Tuning a minibinder against a cyanobacterial peptidoglycan binding-like domain

The starting design is a 64-residue minibinder that lays its first strand alongside a strand of its target, a peptidoglycan binding-like domain-containing protein from Cyanophyceae. All structures and binding effects here are computed, and none has been tested experimentally.

Target sequence: MARIHIGFKSKDEATNLHQELWGNQNVLKSSITTKKPKTGEYLVSIETSSNEIEKKIRNSGGRIISDEEYEALTAYSIGDLDDGWITDIQQNLASKGYYLPIYPSGIFDEETKYAVMAFQRDHNLKVDGIVNETVMNQIREAGNRP

Starting binder: SDKENKKLQKLAKSKGISHQEVFKMFIKMSDDGEPFEFSYDNKTKTEKIRSKKLLLRLLRKILQ

Structure prediction before any mutation:
């Protein structure tokens, strides 16, 4: 079982690859995401056990993205736009005493970054202001700010 | 959080709209600057759209 990440600057190329692999019995999961600001690329992720599918993805003309880079591009940090997810982050941090504004802004702004960094510091995490899946899970499970 | 996605699945099924048609409608509605994720799980035969705004727009389009 392999998970392969690939980026395309063209929305059409990304959607064509996603559609081409859609419903193939050897593809367990597929996803396509919004254009990421840092690279200008639409990201496609395919989970498959088929070497043939892996070769097809690698020959599709997109930029193969390592797990490490994909994780960086899909984590939430300052400037990111995902109103629902960012509001959820802000509300969880507020309930724990880290996010101080009365209302969630829905924008990963400086107040959100500082709240995330304070949380990371208190929990001996890398203090980088980035909410990946690991940080998000810890925010949801943590007790109140000491 | 999955309420609207479940509505989409039921509505599309009742109108005979395939998963591929749902995806095509979704991607046509998506603009560059709007954050989204569209995923498909082949075991459960379910799509999941992570954009409440676009999901509601898609639901309205199908009801039209």
């Amino acid at each position: 079982m392999a998970r392969i990440h690939i980026g395309f600057k063209s929305k059409d190329e990304a959607t064509n690859l996603h559609q081409e692999l859609w419903g193939n019995q050897n593809v367990l999961k597929s996803s396509i995401t919004t254009k990421k600001p840092k690279t200008g690329e639409y990201l496609v992720s395919i989970e498959t056990s088929s070497n043939e599918i892996e070769k097809k993805i690698r020959n599709s003309g997109g930029r193969i993205i390592s797990d490490e880079e994909y994780e960086a591009l899909t984590a939430y940090s300052i400037g990111d736009l995902d109103d629902g997810w960012i509001t959820d982050i802000q509300q969880n941090l507020a309930s724990k005493g880290y996010y101080l504004p009365i209302y969630p802004s829905g924008i990963f702004d400086e107040e959100t970054k500082y709240a995330v960094m304070a949380f990371q510091r208190d929990h001996n995490l890398k203090v980088d202001g980035i909410v990946n899946e690991t940080v998000m899970n810890q925010i949801r499970e943590a007790g109140n700010r000491p | 959080s999955d309420k609207e996605n479940k509505k989409l699945q039921k509505l599309a099924k009742s109108k005979g709209i395939s998963h591929q048609e749902v995806f095509k409608m979704f991607i046509k509605m998506s603009d560059d600057g709007e954050p989204f994720e569209f995923s498909y799980d082949n075991k459960t035969k379910t799509e999941k759209i992570r954009s409440k705004k676009l999901l509601l727009r898609l639901l309205r389009k199908i009801l039209q």

Binder F36, F38, Y40 and N42 pair their backbones with target T34, I32, S30 and L28, respectively. The binder's second helix sets F23 against target T15, H18, Q19, W22 and I32, and reaches target K11 through I27 and S30. Each candidate changes the running best, initially this design.

1. Problem: After F36V/E37R/N42D/R50K, does predicted binding go down? Solution: Yes, sharply, and the model finds no reliable pose. The changes affect binder residues that touched target T33 and T34 (F36, E37), the loop around L28 (N42) and W85 (R50), so no single one can be blamed.

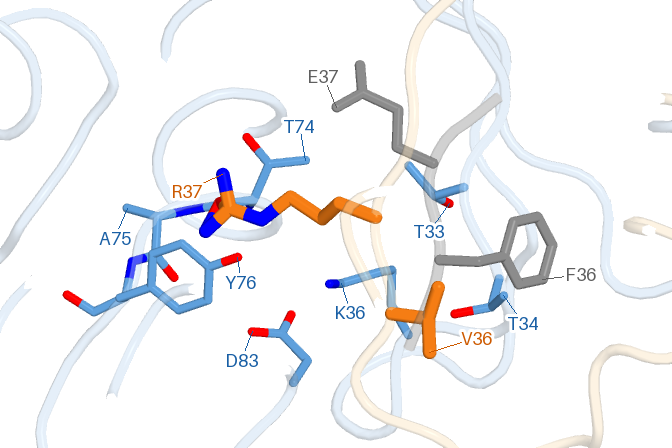
Binder changes E37R and F36V near target T33 and T34, with old side chains gray, new ones orange and target residues blue. Only one of the repeated predictions is pictured each time, with dashes for its possible hydrogen bonds; the text follows the consensus of the predictions, so the two can differ.

2. Problem: Is F23Q/K24L/N42Y likely to hurt the interaction? Solution: Yes, badly in the prediction, which leaves the binder's placement uncertain. Binder K24 hardly met the target, but F23 covered the patch around target W22 and N42 hydrogen bonded to the backbone of target N24 and V27. Those two are the likelier suspects.

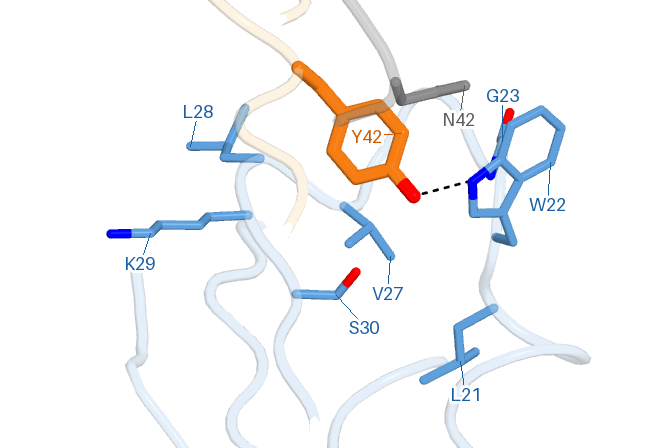
Binder change N42Y beside target G23, V27 and L28.

3. Problem: Does H19D leave predicted binding increased, decreased or unchanged? Solution: Essentially unchanged. On the binder's second helix, aspartate rests against target W22 as histidine did, suggesting that this contact needs no ring. The starting design stays.

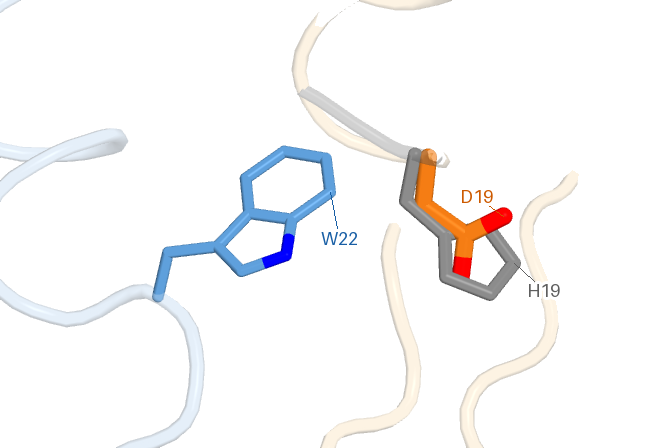
Binder change H19D at target W22, with the old binder overlaid on the new pose.

4. Problem: How does Q20M/F36N/Y40M/D41S look for binding? Solution: Very poor in the model, with no dependable pose. Binder Q20 and Y40 lay against target W22, F36 against T33 and T34, and D41 against K29. Disturbing so much of the paired edge may be too costly, but the effects cannot be separated.

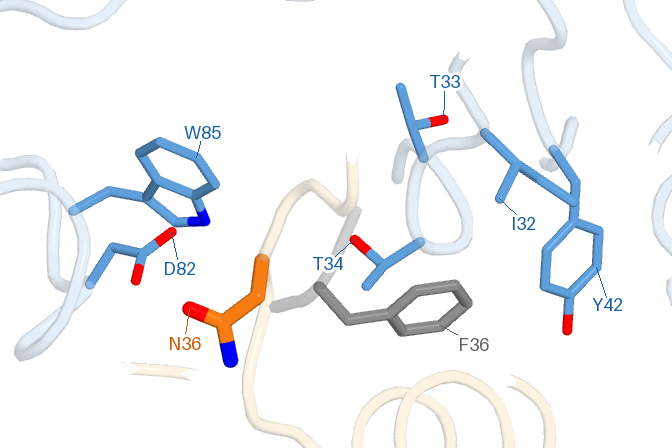
Binder change F36N near target I32, T33 and T34.

5. Problem: With Y40M alone, is binding expected to drop? Solution: No, it stays about level, and the change is not kept. Methionine still leans on target W22, and the backbone still pairs with target S30. Y40M by itself therefore seems unable to explain the previous result.

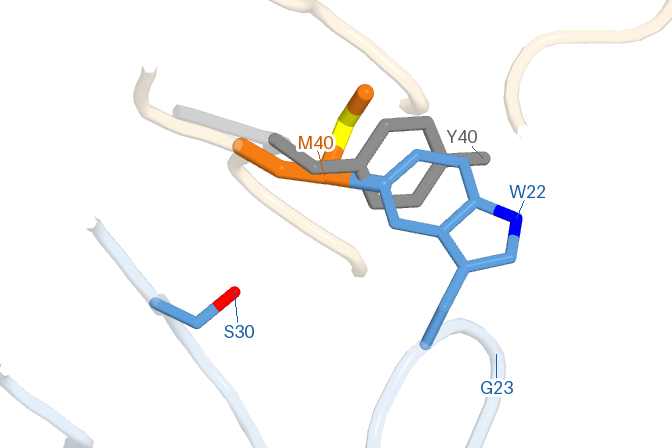
Binder change Y40M beside target W22 and S30.

6. Problem: Could you say whether F23T is likely to hurt? Solution: Yes, predicted binding weakens. Phenylalanine spanned target T15, H18, Q19, W22 and I32, whereas threonine reaches only W22. Binder Q20 gains hydrogen bonds to target Q19, but these apparently cannot replace the broad cover of a ring.

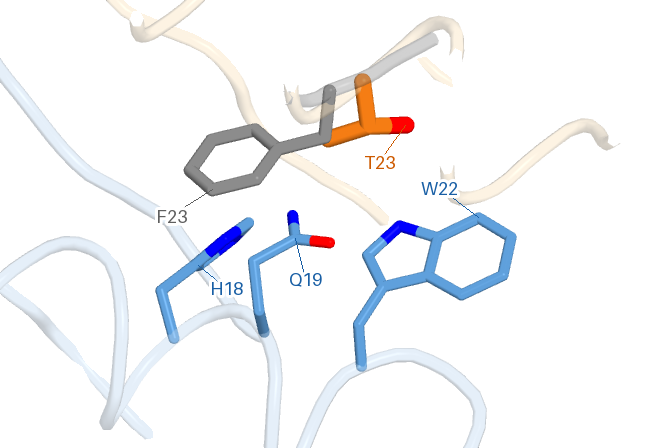
Binder change F23T near target H18, Q19 and W22, with the old binder superimposed on the new pose.

7. Problem: How would you classify the predicted effect of S39T on binding? Solution: Increased, making this the running best. Both residues sit against target S31, so the contacts do not explain the gain. Threonine's branched side chain generally favors strands and may steady the binder's pairing edge.

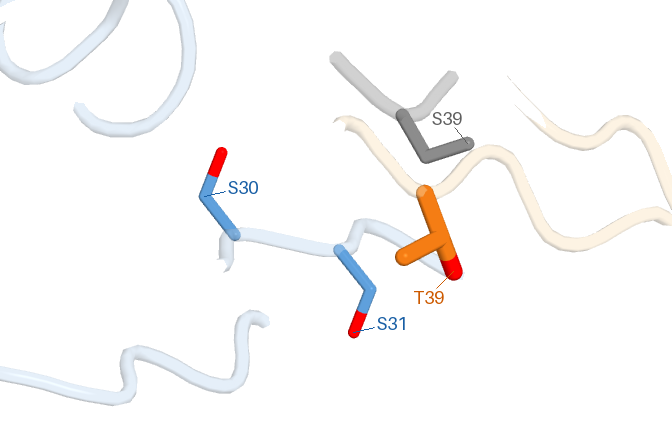
Binder change S39T next to target S30 and S31.

8. Problem: How does D32E/E37Y/K43E look? Solution: Poor; modeled binding deteriorates. Binder D32 formed a salt bridge with target K35 and a hydrogen bond with target Y42, and the longer glutamate holds neither. That may outweigh binder Y37's new contacts with target S31, W85 and E133. Position 43 only grazes the target either way.

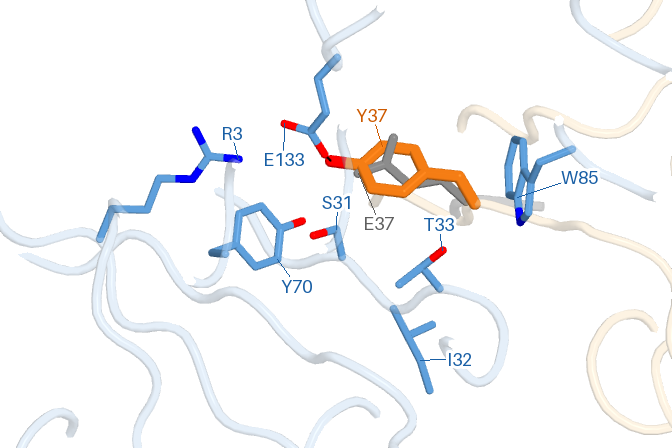
Binder change E37Y among target S31, T33, W85 and E133.

9. Problem: Does predicted binding fall after S1T/E34L/F38L? Solution: Yes, steeply, and no convincing pose emerges. Binder S1 and E34 were marginal, while F38 lay against target W22 and paired with target I32. Losing its ring is the most plausible cause, though that change is not isolated.

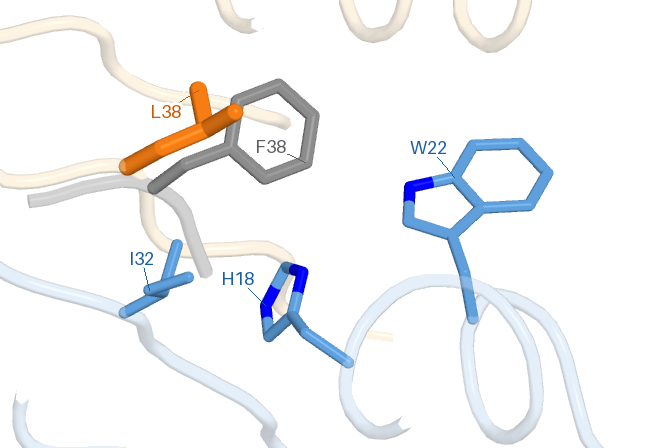
Binder change F38L near target H18, W22 and I32.

10. Problem: Is K24Q/D32W/F36H/E37Q likely to harm the interaction? Solution: Yes, the predicted loss is large. Binder Q24 and Q37 gain hydrogen bonds to target Q19 and E133, and W32 finds new packing. However, the salt bridge to target K35 disappears, binder H36 no longer packs on target I32, and binder F23 slips off target T15 and I32. The additions may come at the expense of the central fit.

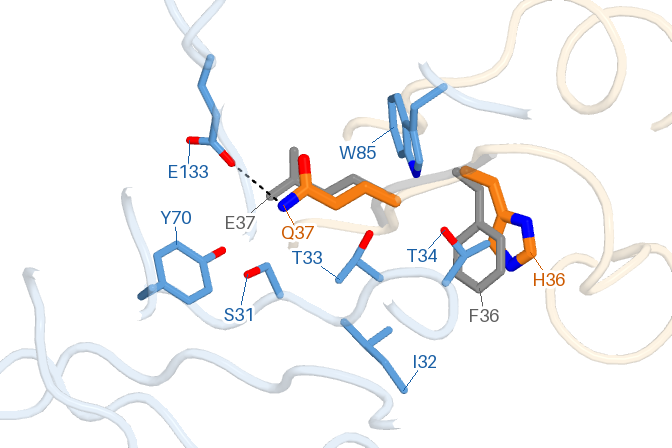
Binder changes E37Q and F36H near target T33, T34 and E133.

11. Problem: Is computed binding increased, decreased or unchanged by F23L? Solution: Greatly decreased, with no trustworthy pose. Leucine is hydrophobic but smaller than phenylalanine and not flat. In this design, the patch between target H18, W22 and I32 seems to need more than a greasy side chain.

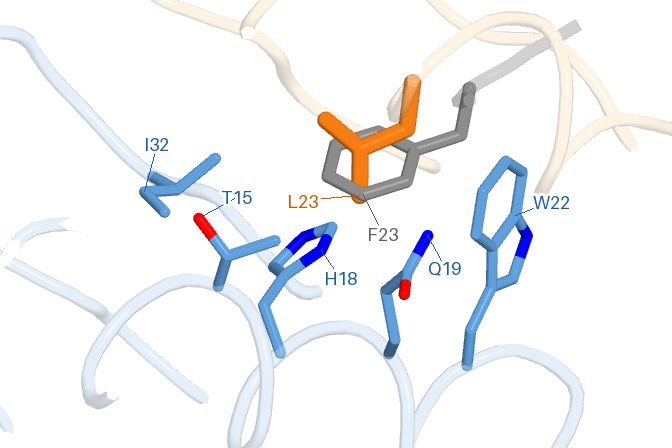
Binder change F23L facing target T15, H18, Q19, W22 and I32.

12. Problem: How does Q20K/I27W/F36G look for binding? Solution: Promising: predicted binding improves, and this becomes the running best. Binder I27 touched only target K11, whereas W27 also spreads over I32, T33, T34 and Y42 and hydrogen bonds to T15. Binder G36 keeps its pairing with target T34 and plausibly makes room for the tryptophan, while K20 stays on target W22. Binder D31 gains a salt bridge to target K11 as D32 loses its own to K35. The credit belongs to the set.

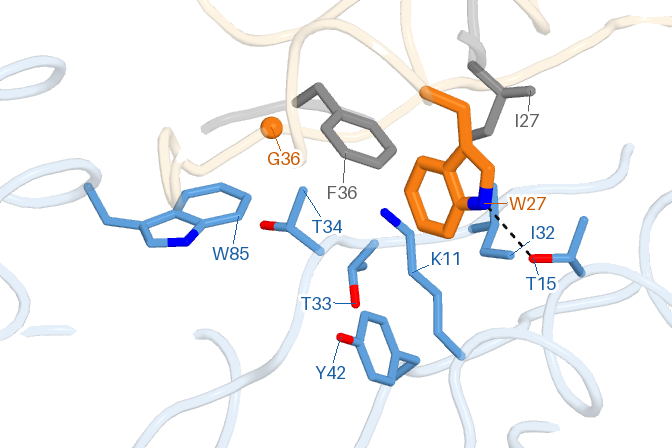
Binder changes I27W and F36G among target K11, T15, I32, T33, T34 and Y42.

13. Problem: After R50K, does modeled binding go down? Solution: No, it holds about level, so R50 stays. On the binder's second strand, arginine now forms a salt bridge with target E133. Lysine preserves it while dropping a hydrogen bond to target N137, suggesting that the positive charge matters more.

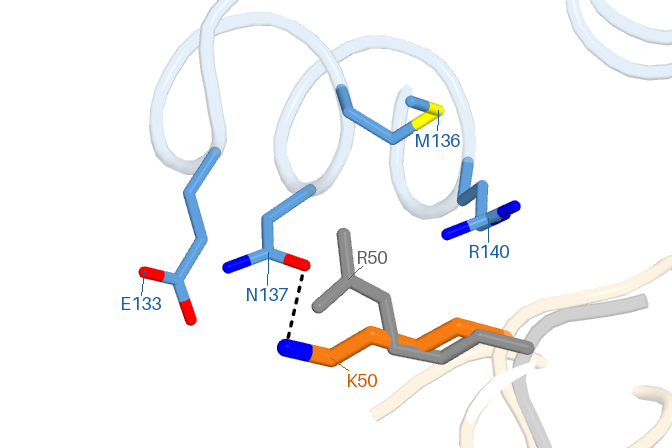
Binder change R50K near target E133, N137 and R140.

14. Problem: Would N42D be expected to hurt? Solution: No, the interaction probably stays the same, and N42 is retained. Aspartate lacks the amide that donated hydrogen bonds to the backbone of target N24 and V27, but main-chain pairing with target L28 survives and seems sufficient here.

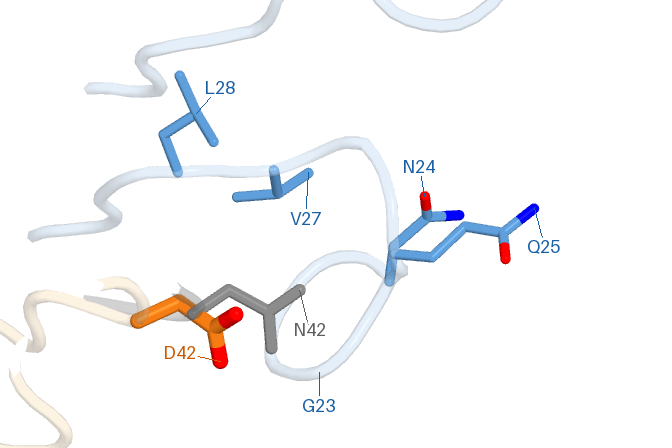
Binder change N42D beside target N24, V27 and L28.

15. Problem: Which way does W27I/P35D/G36F/E37F move predicted binding? Solution: Far down. Binder I27 retreats to target K11 alone, although F36 again covers target I32, T33 and T34, and F37 adds packing. Binder D35 gives up proline's contact with target G84 and W85, gaining a salt bridge to target K36 but sitting near the negative D83. Losing the tryptophan may contribute, as may that loop change.

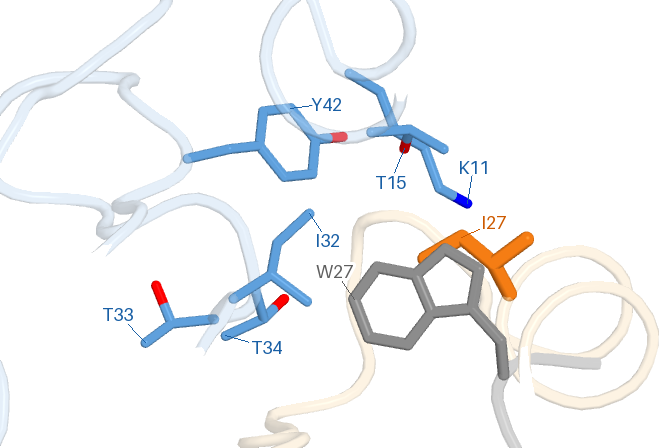
Binder change W27I near target K11, T15, I32 and Y42.

16. Problem: How does S30Q/R50E/K53Q look? Solution: Poor; predicted binding weakens. Binder E50 loses arginine's links to target E133, N137 and R140. Binder Q30 picks up packing on target T34, and Q53 gives up only a glancing contact. Since lysine was tolerated at 50, the charge reversal is the likeliest cause.

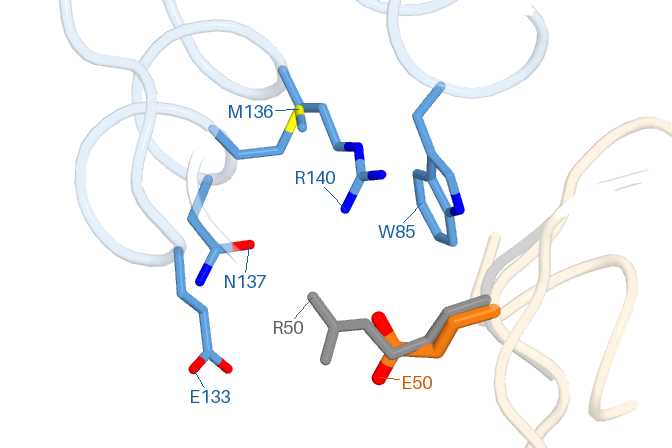
Binder change R50E near target E133, N137 and R140.

17. Problem: With F23L/D31E/E37D, is binding predicted to decline? Solution: No, it stays roughly level, and the set is not kept. Binder L23 loses target H18 and I32, E31 loses the salt bridge to target K11, and D37 remains on target T33. F23L was very costly earlier. Perhaps binder W27 now shares the load, helped by binder F38 reaching target H18, though the accompanying changes could matter too.

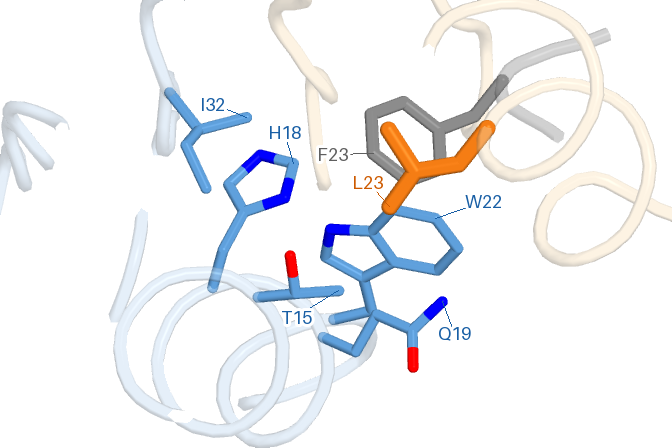
Binder change F23L beside target H18, Q19, W22 and I32.

18. Problem: Is G36A likely to damage the interaction? Solution: No, the prediction barely moves, and glycine stays. Alanine preserves the backbone hydrogen bonds to target T34, so there appears to be room for a methyl group at this binder position.

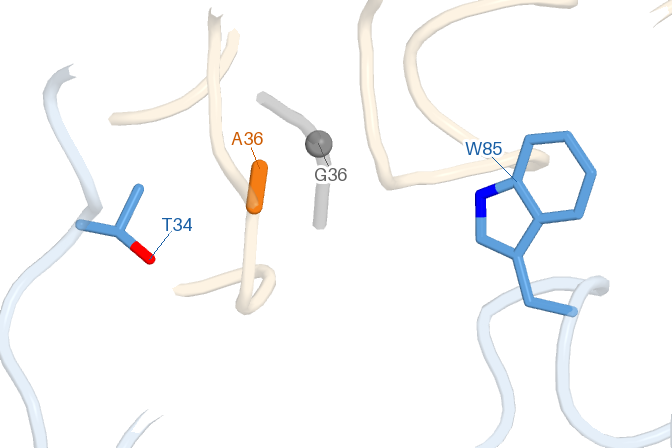
Binder change G36A near target T34 and W85.

19. Problem: Does S1M/H19D/S30T/K48E increase predicted binding, decrease it or leave it unchanged? Solution: It increases, giving a new running best. Binder S30 only brushed target K11 and T34, while T30 hydrogen bonds to the first and packs on the second. Binder M1 adds a backbone hydrogen bond to target E141. These gains may offset binder D19 drifting from target W22 and E48 trading a salt bridge with target E141 for likely repulsion, but no change is isolated.

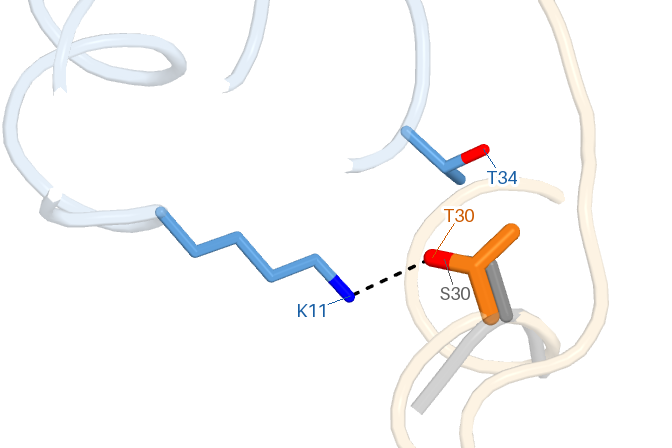
Binder change S30T beside target K11 and T34.

That candidate is the best overall. It carries S39T, Q20K/I27W/F36G and S1M/H19D/S30T/K48E, and is predicted to bind far better than the start, with a confidently modeled interface.

Final binder: MDKENKKLQKLAKSKGISDKEVFKMFWKMTDDGEPGEFTYDNKTKTEEIRSKKLLLRLLRKILQ

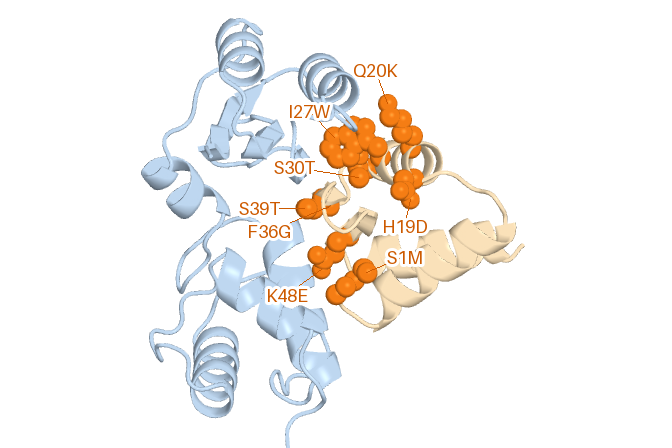
The final complex, with the target pale blue, the binder pale orange and side chains that differ from the start as orange spheres.

For this target, the predictions favor a binder whose residues 36 to 42 pair with the target backbone from T34 back to L28, with threonine at binder 39. They favor aromatic cover beside that strand: binder F23 and probably F38 against target W22, and binder W27 between target K11, T15, I32 and Y42, accompanied by glycine or alanine at binder 36.

Around the edges, they favor arginine or lysine at binder 50 facing target E133 and, less certainly, threonine at binder 30 near target K11. Binder 19, 40 and 42 each tolerate the substitution tried alone. The predictions argue against shrinking binder 23, especially without W27, and more tentatively against shrinking 38, making 50 acidic, or adding peripheral contacts at the cost of the central packing.